# Mutating a minibinder against a transferase

The target is a transferase, or possibly one domain of it: MITEPDWNGRSSNPNGIVNIGENTKIRELVIINKPTEHETYIGNNCYLMNRCFVGHDCRIGNNVQLNPGCSVAGFVTINDYSCIGMNASIHQHSKIGKCCLIGAGSFFKGETPSGITWGGVPAKPIKVNNIGIERSDLSNNEKELIIHNAKLFIDRFKTSSNI

The starting minibinder: QKKFSDDQRKALEEFLDFMRDFIKDFNKFYDGSSSSEYDELLSAFRAKAEELLEKIKAKGVSAKELLDFLSENVDPGSYAFNIFLDFMGEFAN

All structures and binding outcomes here are computed predictions, with no affinity measurements behind them.

## P to G at position 76

In a binder loop, P76 rests against target R156 and hydrogen-bonds through its backbone to target N149. With glycine there, predicted binding is essentially unchanged, and the starting design remains the incumbent. The backbone bond survives while the R156 contact goes, suggesting that the proline ring adds little.

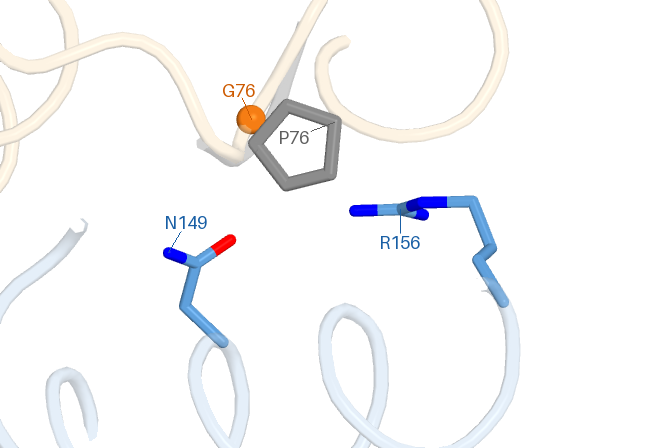
P to G at position 76 near target N149 and R156, with the old side chain gray, the new orange and the target's residues blue. In every panel, a dashed line is a polar contact in that particular model; the text goes by what most predictions agree on, which may be fewer bonds.

## Y to F at position 38, L to A at 85, A to V at 92

Binder Y38 lies against target R59 and L85 against target N149, while A92 meets target N141 through packing and a backbone hydrogen bond. The modelled interface deteriorates sharply, and the incumbent stays. The binder cannot be placed reliably, leaving the responsible mutation unknown.

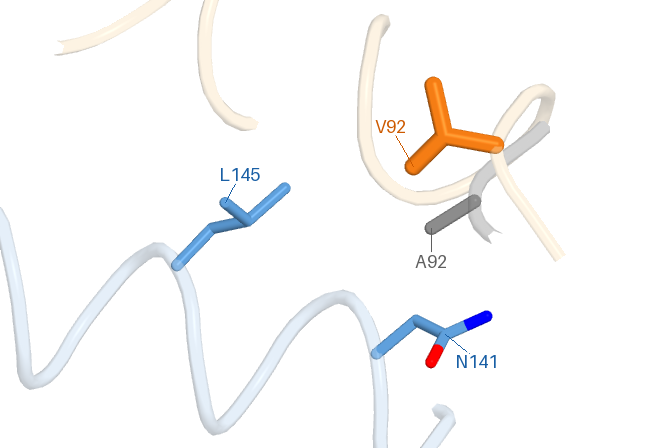
A to V at position 92, with target N141 and L145.

## G to K at position 32

G32, in the binder's first helix, only grazes target E37, H38 and F75. Lysine is expected to enhance affinity, and this design becomes the incumbent. K32 makes a backbone hydrogen bond to target H38, and binder Y30 gains one to target R59. Replacing flexible glycine may steady the helix end, and a positive charge plausibly suits nearby E37.

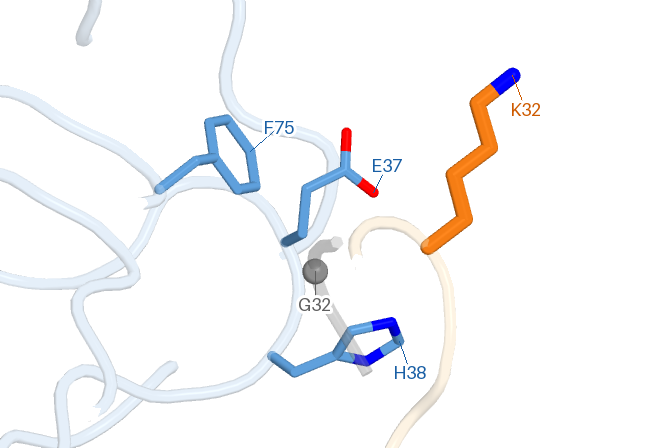
G to K at position 32, beside target E37, H38 and F75.

## F to N at position 81

F81, in the binder's fourth helix, makes marginal contact with target N149. Asparagine is predicted to impair binding severely and is not kept. It touches N149 just as lightly, so the contacts do not explain the loss. The aromatic ring may support the binder's own fold.

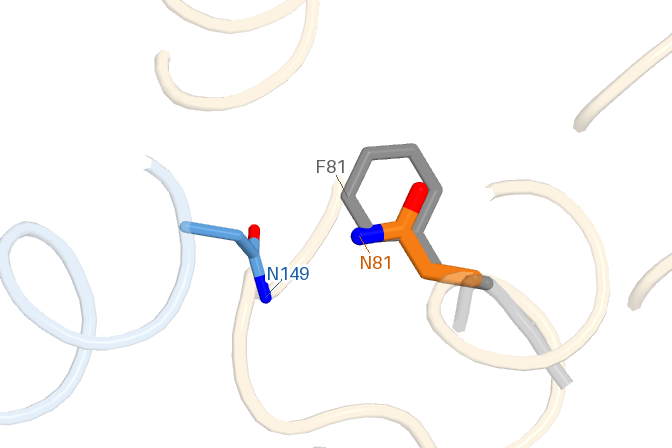
F to N at position 81, near target N149.

## S to P at position 35

S35, early in the binder's second helix, brushes target E39. The modelled interface improves with proline, which joins the incumbent. Its ring settles against E39, and since proline often fits the start of a helix, it may also stiffen this segment usefully.

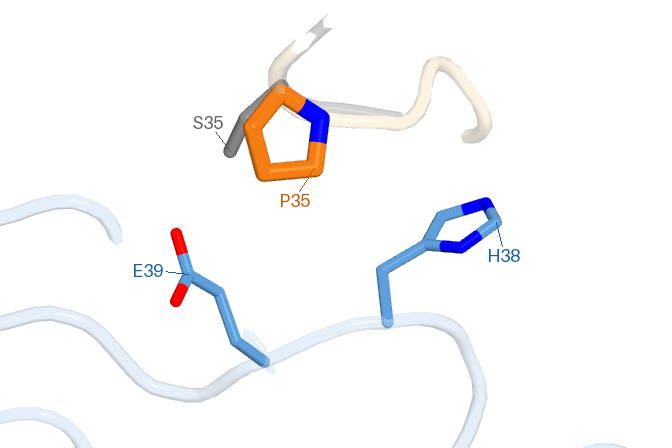
S to P at position 35, with target H38 and E39.

## E to M at position 72

E72, in the binder's third helix, lies at the fringe of target R156. Methionine is expected to reduce affinity greatly, so glutamate stays. M72 finds no lasting target contact. The loss may reflect an attraction between opposite charges that needs little direct contact.

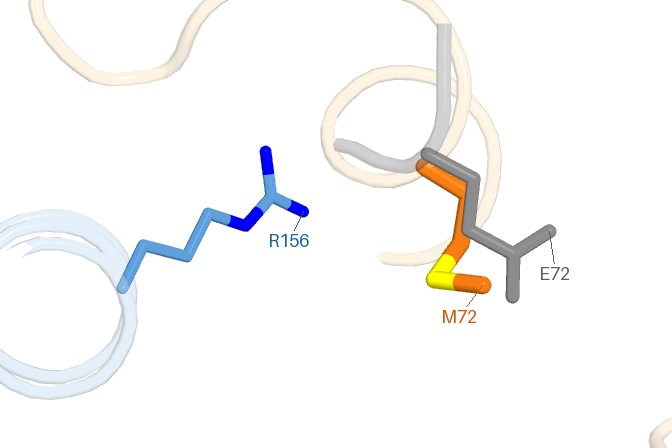
E to M at position 72, near target R156.

## K to A at position 32

The incumbent's K32 hydrogen-bonds through its backbone to target H38. With alanine, the modelled interface deteriorates markedly, and lysine is retained. A32 merely skims H38. Alanine is also less flexible than glycine, so lysine's advantage probably involves its length or its charge near target E37.

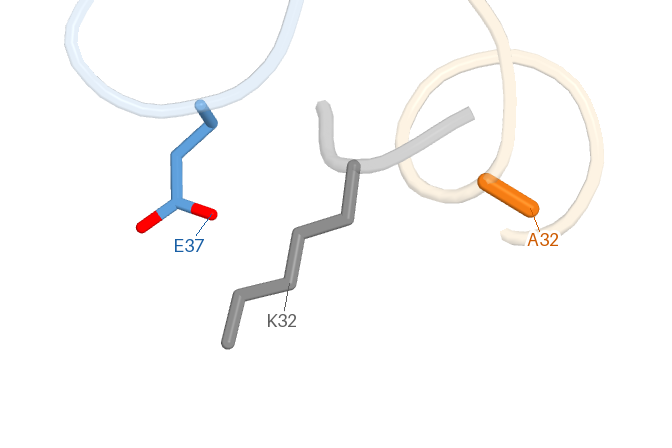
K to A at position 32, beside target E37.

## L to F at position 67, P to E at 76, S to H at 78, D to H at 86

Binder L67 and S78 lightly touch target L145 and E111, respectively, and P76 contacts target N149, F153 and R156. Binder D86 forms a salt bridge with target K98, close to the like charge of target E142. This design is predicted to impair binding heavily and is dropped. No dependable complex emerges, and losing the salt bridge is only one possible cause.

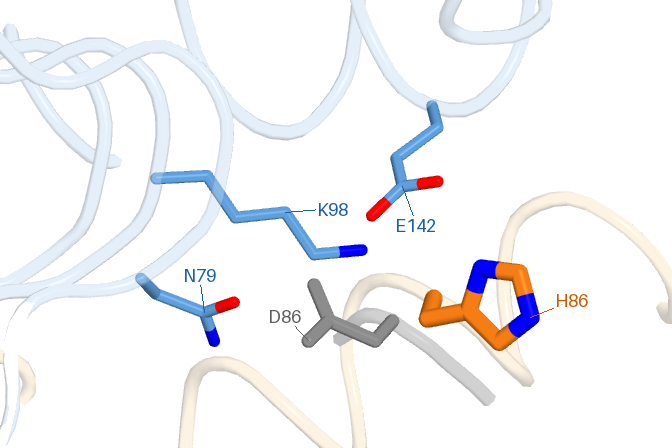
D to H at position 86, with target N79, K98 and E142.

## F to W at position 26, G to L at 77, D to N at 86

Binder F26 leans on target K95, and D86 pairs with target K98. In the binder's loop, G77 skirts target E111, T112, P113 and F153. A large reduction in affinity is expected, so the incumbent stands. The binding arrangement becomes uncertain; added bulk or the missing charge could be responsible.

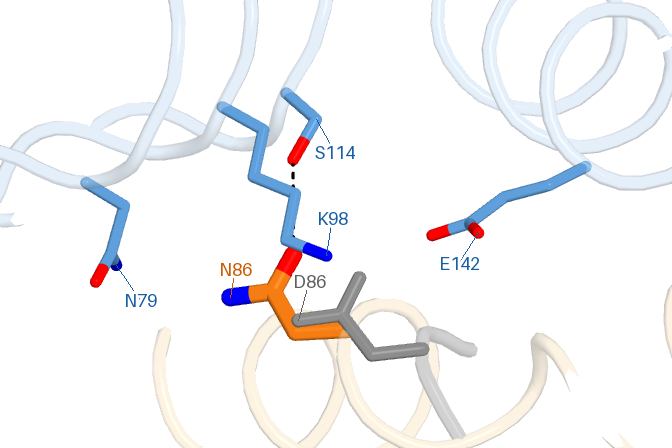
D to N at position 86, with target N79, K98, S114 and E142.

## D to S at position 31, K to G at 32, Y to F at 79

Binder D31 hydrogen-bonds to target H93 and pairs with target K95, while K32 bonds to target H38. Binder Y79 lies across target T77, K95, I96, G97 and E111, hydrogen-bonding to target N79 and, through its backbone, to E111.

The modelled interface deteriorates badly, and none of these mutations is kept. S31 disengages, G32 loses the H38 bond, and F79 keeps its packing but lacks the hydroxyl that bonded to N79. Any of these polar losses could contribute.

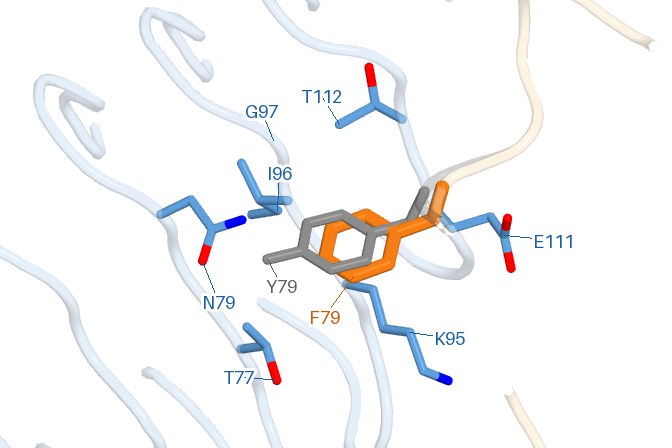
Y to F at position 79, among target T77, N79, K95, I96, G97, E111 and T112.

## E to A at position 54

E54, in the binder's second helix, has no persistent target contact. Alanine leaves expected affinity about level, and the incumbent is unchanged. A54 is also clear of the target, which probably explains the tolerance.

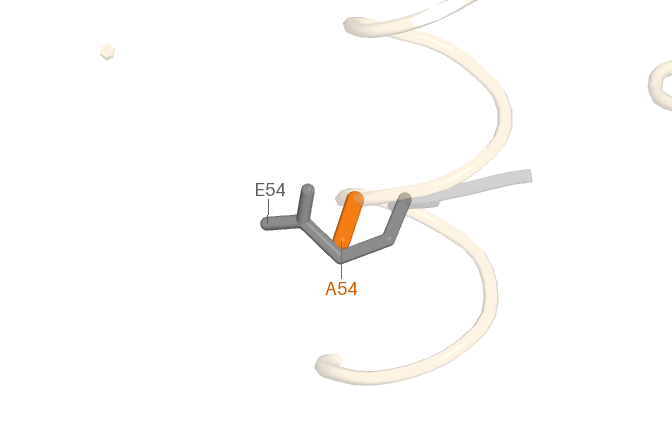
E to A at position 54, with no target residue close enough to draw.

## K to A at position 28, Y to Q at 30, G to A at 77

Binder K28 makes no regular target contact, and G77 only edges the target's E111–P113 loop and F153. Binder Y30 nestles against target R59, T77 and K95, hydrogen-bonding to R59 and T77. Together the mutations are predicted to impair binding drastically, and they are set aside. No trustworthy placement results. Losing the well-connected tyrosine is a plausible cause, though it is not tested alone.

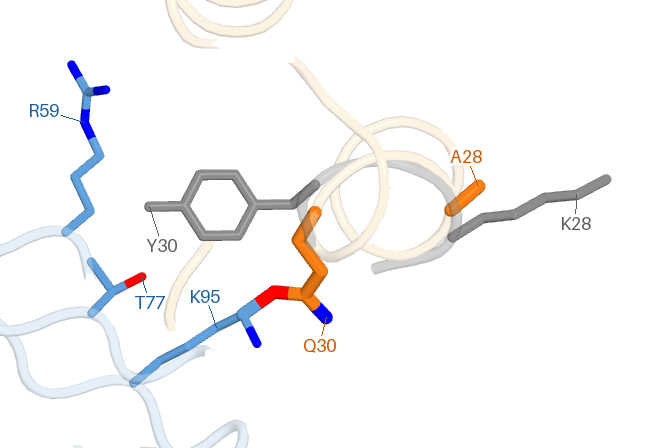
Y to Q at position 30 and K to A at 28, with target R59, T77 and K95.

## S to H at position 33, Y to K at 79, L to Y at 85

Binder S33 hydrogen-bonds to target R59, Y79 spans the patch around target N79 and K95, and L85 meets target N149. This combination is expected to reduce affinity steeply, and the incumbent holds. The model offers no credible docking. Lysine might be repelled by K95, but either larger ring could also fit poorly.

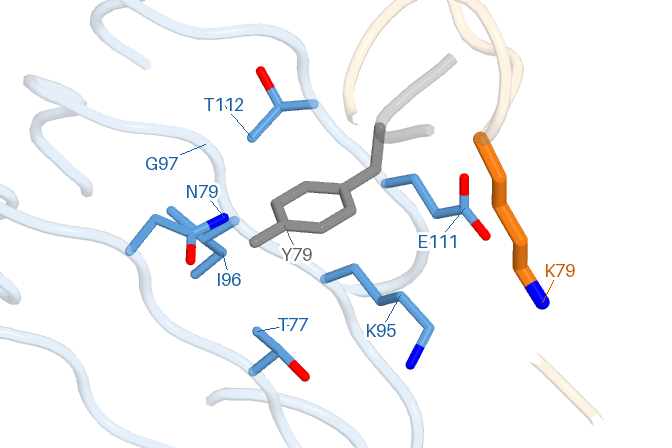
Y to K at position 79, among target T77, N79, K95, I96, G97, E111 and T112.

## A to G at position 63, L to V at 67, Y to E at 79, D to E at 86

Binder A63 is clear of the target, and L67 grazes target L145. Binder Y79 covers the patch around target N79 and K95, and D86 pairs with target K98. The design is predicted to improve binding and becomes the incumbent.

G63 and V67 leave their contacts much as they were. E79 gives up most of the ring's packing but still bonds to target N79 and E111 and lies against K95, whose charge may favor it. The longer E86 keeps the K98 salt bridge and now rests against target E142. Credit cannot be divided among these mutations.

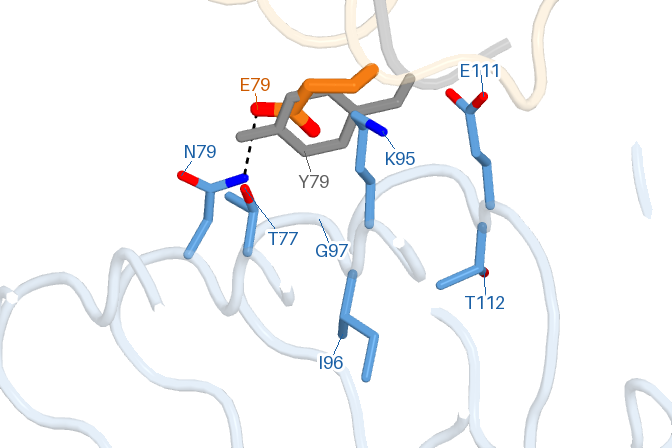
Y to E at position 79, among target T77, N79, K95, I96, G97, E111 and T112.

## Y to F at position 30, D to Q at 31, S to P at 71, E to F at 72

Binder Y30 hydrogen-bonds to target R59 and T77, and D31 engages target F75 and H93. Binder S71 hydrogen-bonds to target R156, which E72 just reaches. The modelled interface deteriorates severely, so the incumbent remains. The complex is too uncertain to read, but lost polar groups or a proline distorting the third helix could account for it.

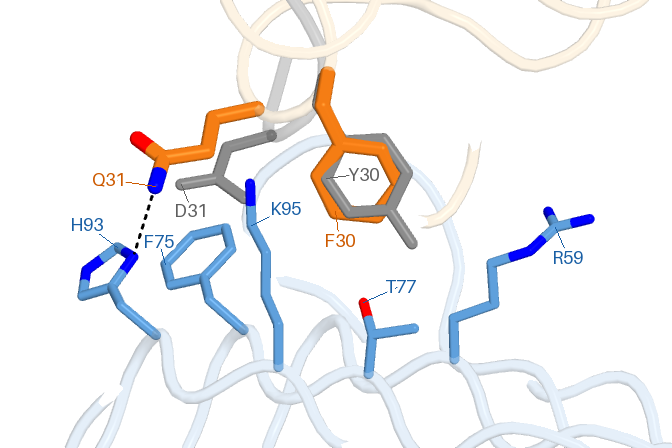
Y to F at position 30 and D to Q at 31, with target R59, F75, T77, H93 and K95.

## P to Y at position 35, K to T at 64, S to T at 71

Binder P35 now only skims target H38 and E39, K64 lies against target H148, and S71 bonds to target R156 through backbone and side chain. Affinity is expected to fall substantially, and the design is discarded. Y35 makes only glancing contacts, and T64 still meets H148. T71 loses the backbone bond, and binder S33 loses a hydrogen bond to target R59, so small backbone shifts may be to blame.

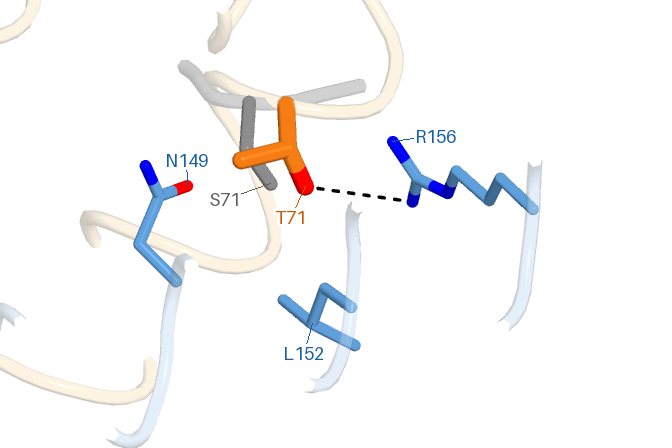
S to T at position 71, with target N149, L152 and R156.

## D to S at position 68, G to A at 77, L to I at 85

Binder D68 touches and hydrogen-bonds to target H148, G77 hovers beside the target's E111–P113 loop and F153, and L85 meets target N149. These mutations are predicted to improve binding, and all enter the incumbent.

S68 preserves the H148 bond, and I85 turns to the hydrophobic target residues L145 and I146. A77 fits against target T112, P113 and F153, forming a backbone-to-backbone hydrogen bond with T112. Closer nonpolar packing probably helps, although no mutation is isolated. Alanine at 77 also appeared alongside Q30 and A28, so that earlier loss likely owed more to its companions.

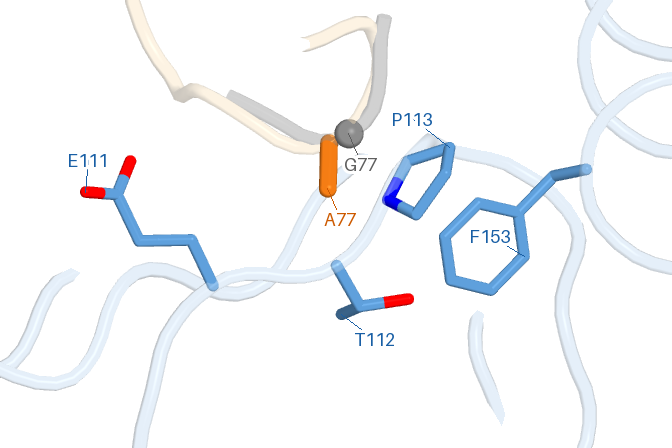
G to A at position 77, with target E111, T112, P113 and F153.

## The resulting design

The best design overall, predicted to bind far better than the start and modelled with a confident interface, is: QKKFSDDQRKALEEFLDFMRDFIKDFNKFYDKSSPSEYDELLSAFRAKAEELLEKIKAKGVSGKELVSFLSENVDPASEAFNIFIEFMGEFAN

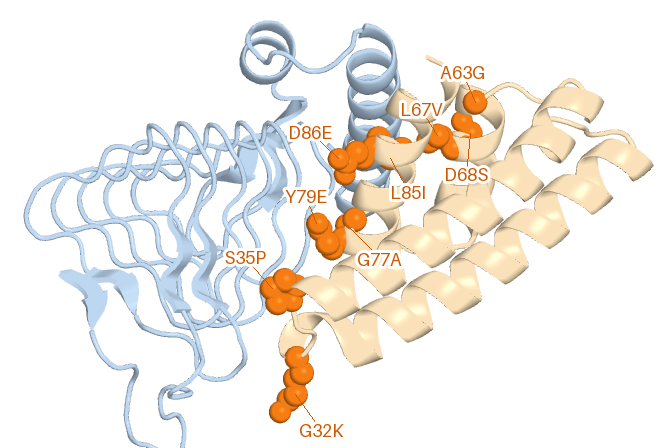
The whole final complex, with the target pale blue, the binder pale orange and the side chains that differ from the start as orange spheres.

## What the predictions favor

Around the end of the binder's first helix, the predictions favor Y30 against target R59, T77 and K95, acidic D31 by target H93 and K95, and S33 bonding to R59. Single mutations support proline at binder position 35 and lysine at 32, which forms a salt bridge with target E37 in the final model.

The binder's third helix offers K64, V67 and S68 to target H148, and a small hydroxyl side chain at 71 to target R156. Further along, the favored design has compact A77 against target P113 and F153, N82 bonding to the backbone of target T112 and S114, and hydrophobic I85 and M88 by target L145. Position 79 appears to need a hydrogen-bonding partner for target N79, and position 86 an acid for target K98, though the evidence for both comes from combined mutations.

The clearest changes to avoid are alanine at binder position 32, methionine at 72 and asparagine at 81. Each alone is predicted to weaken binding greatly, even though the original residues at 72 and 81 had only slight contact with the target.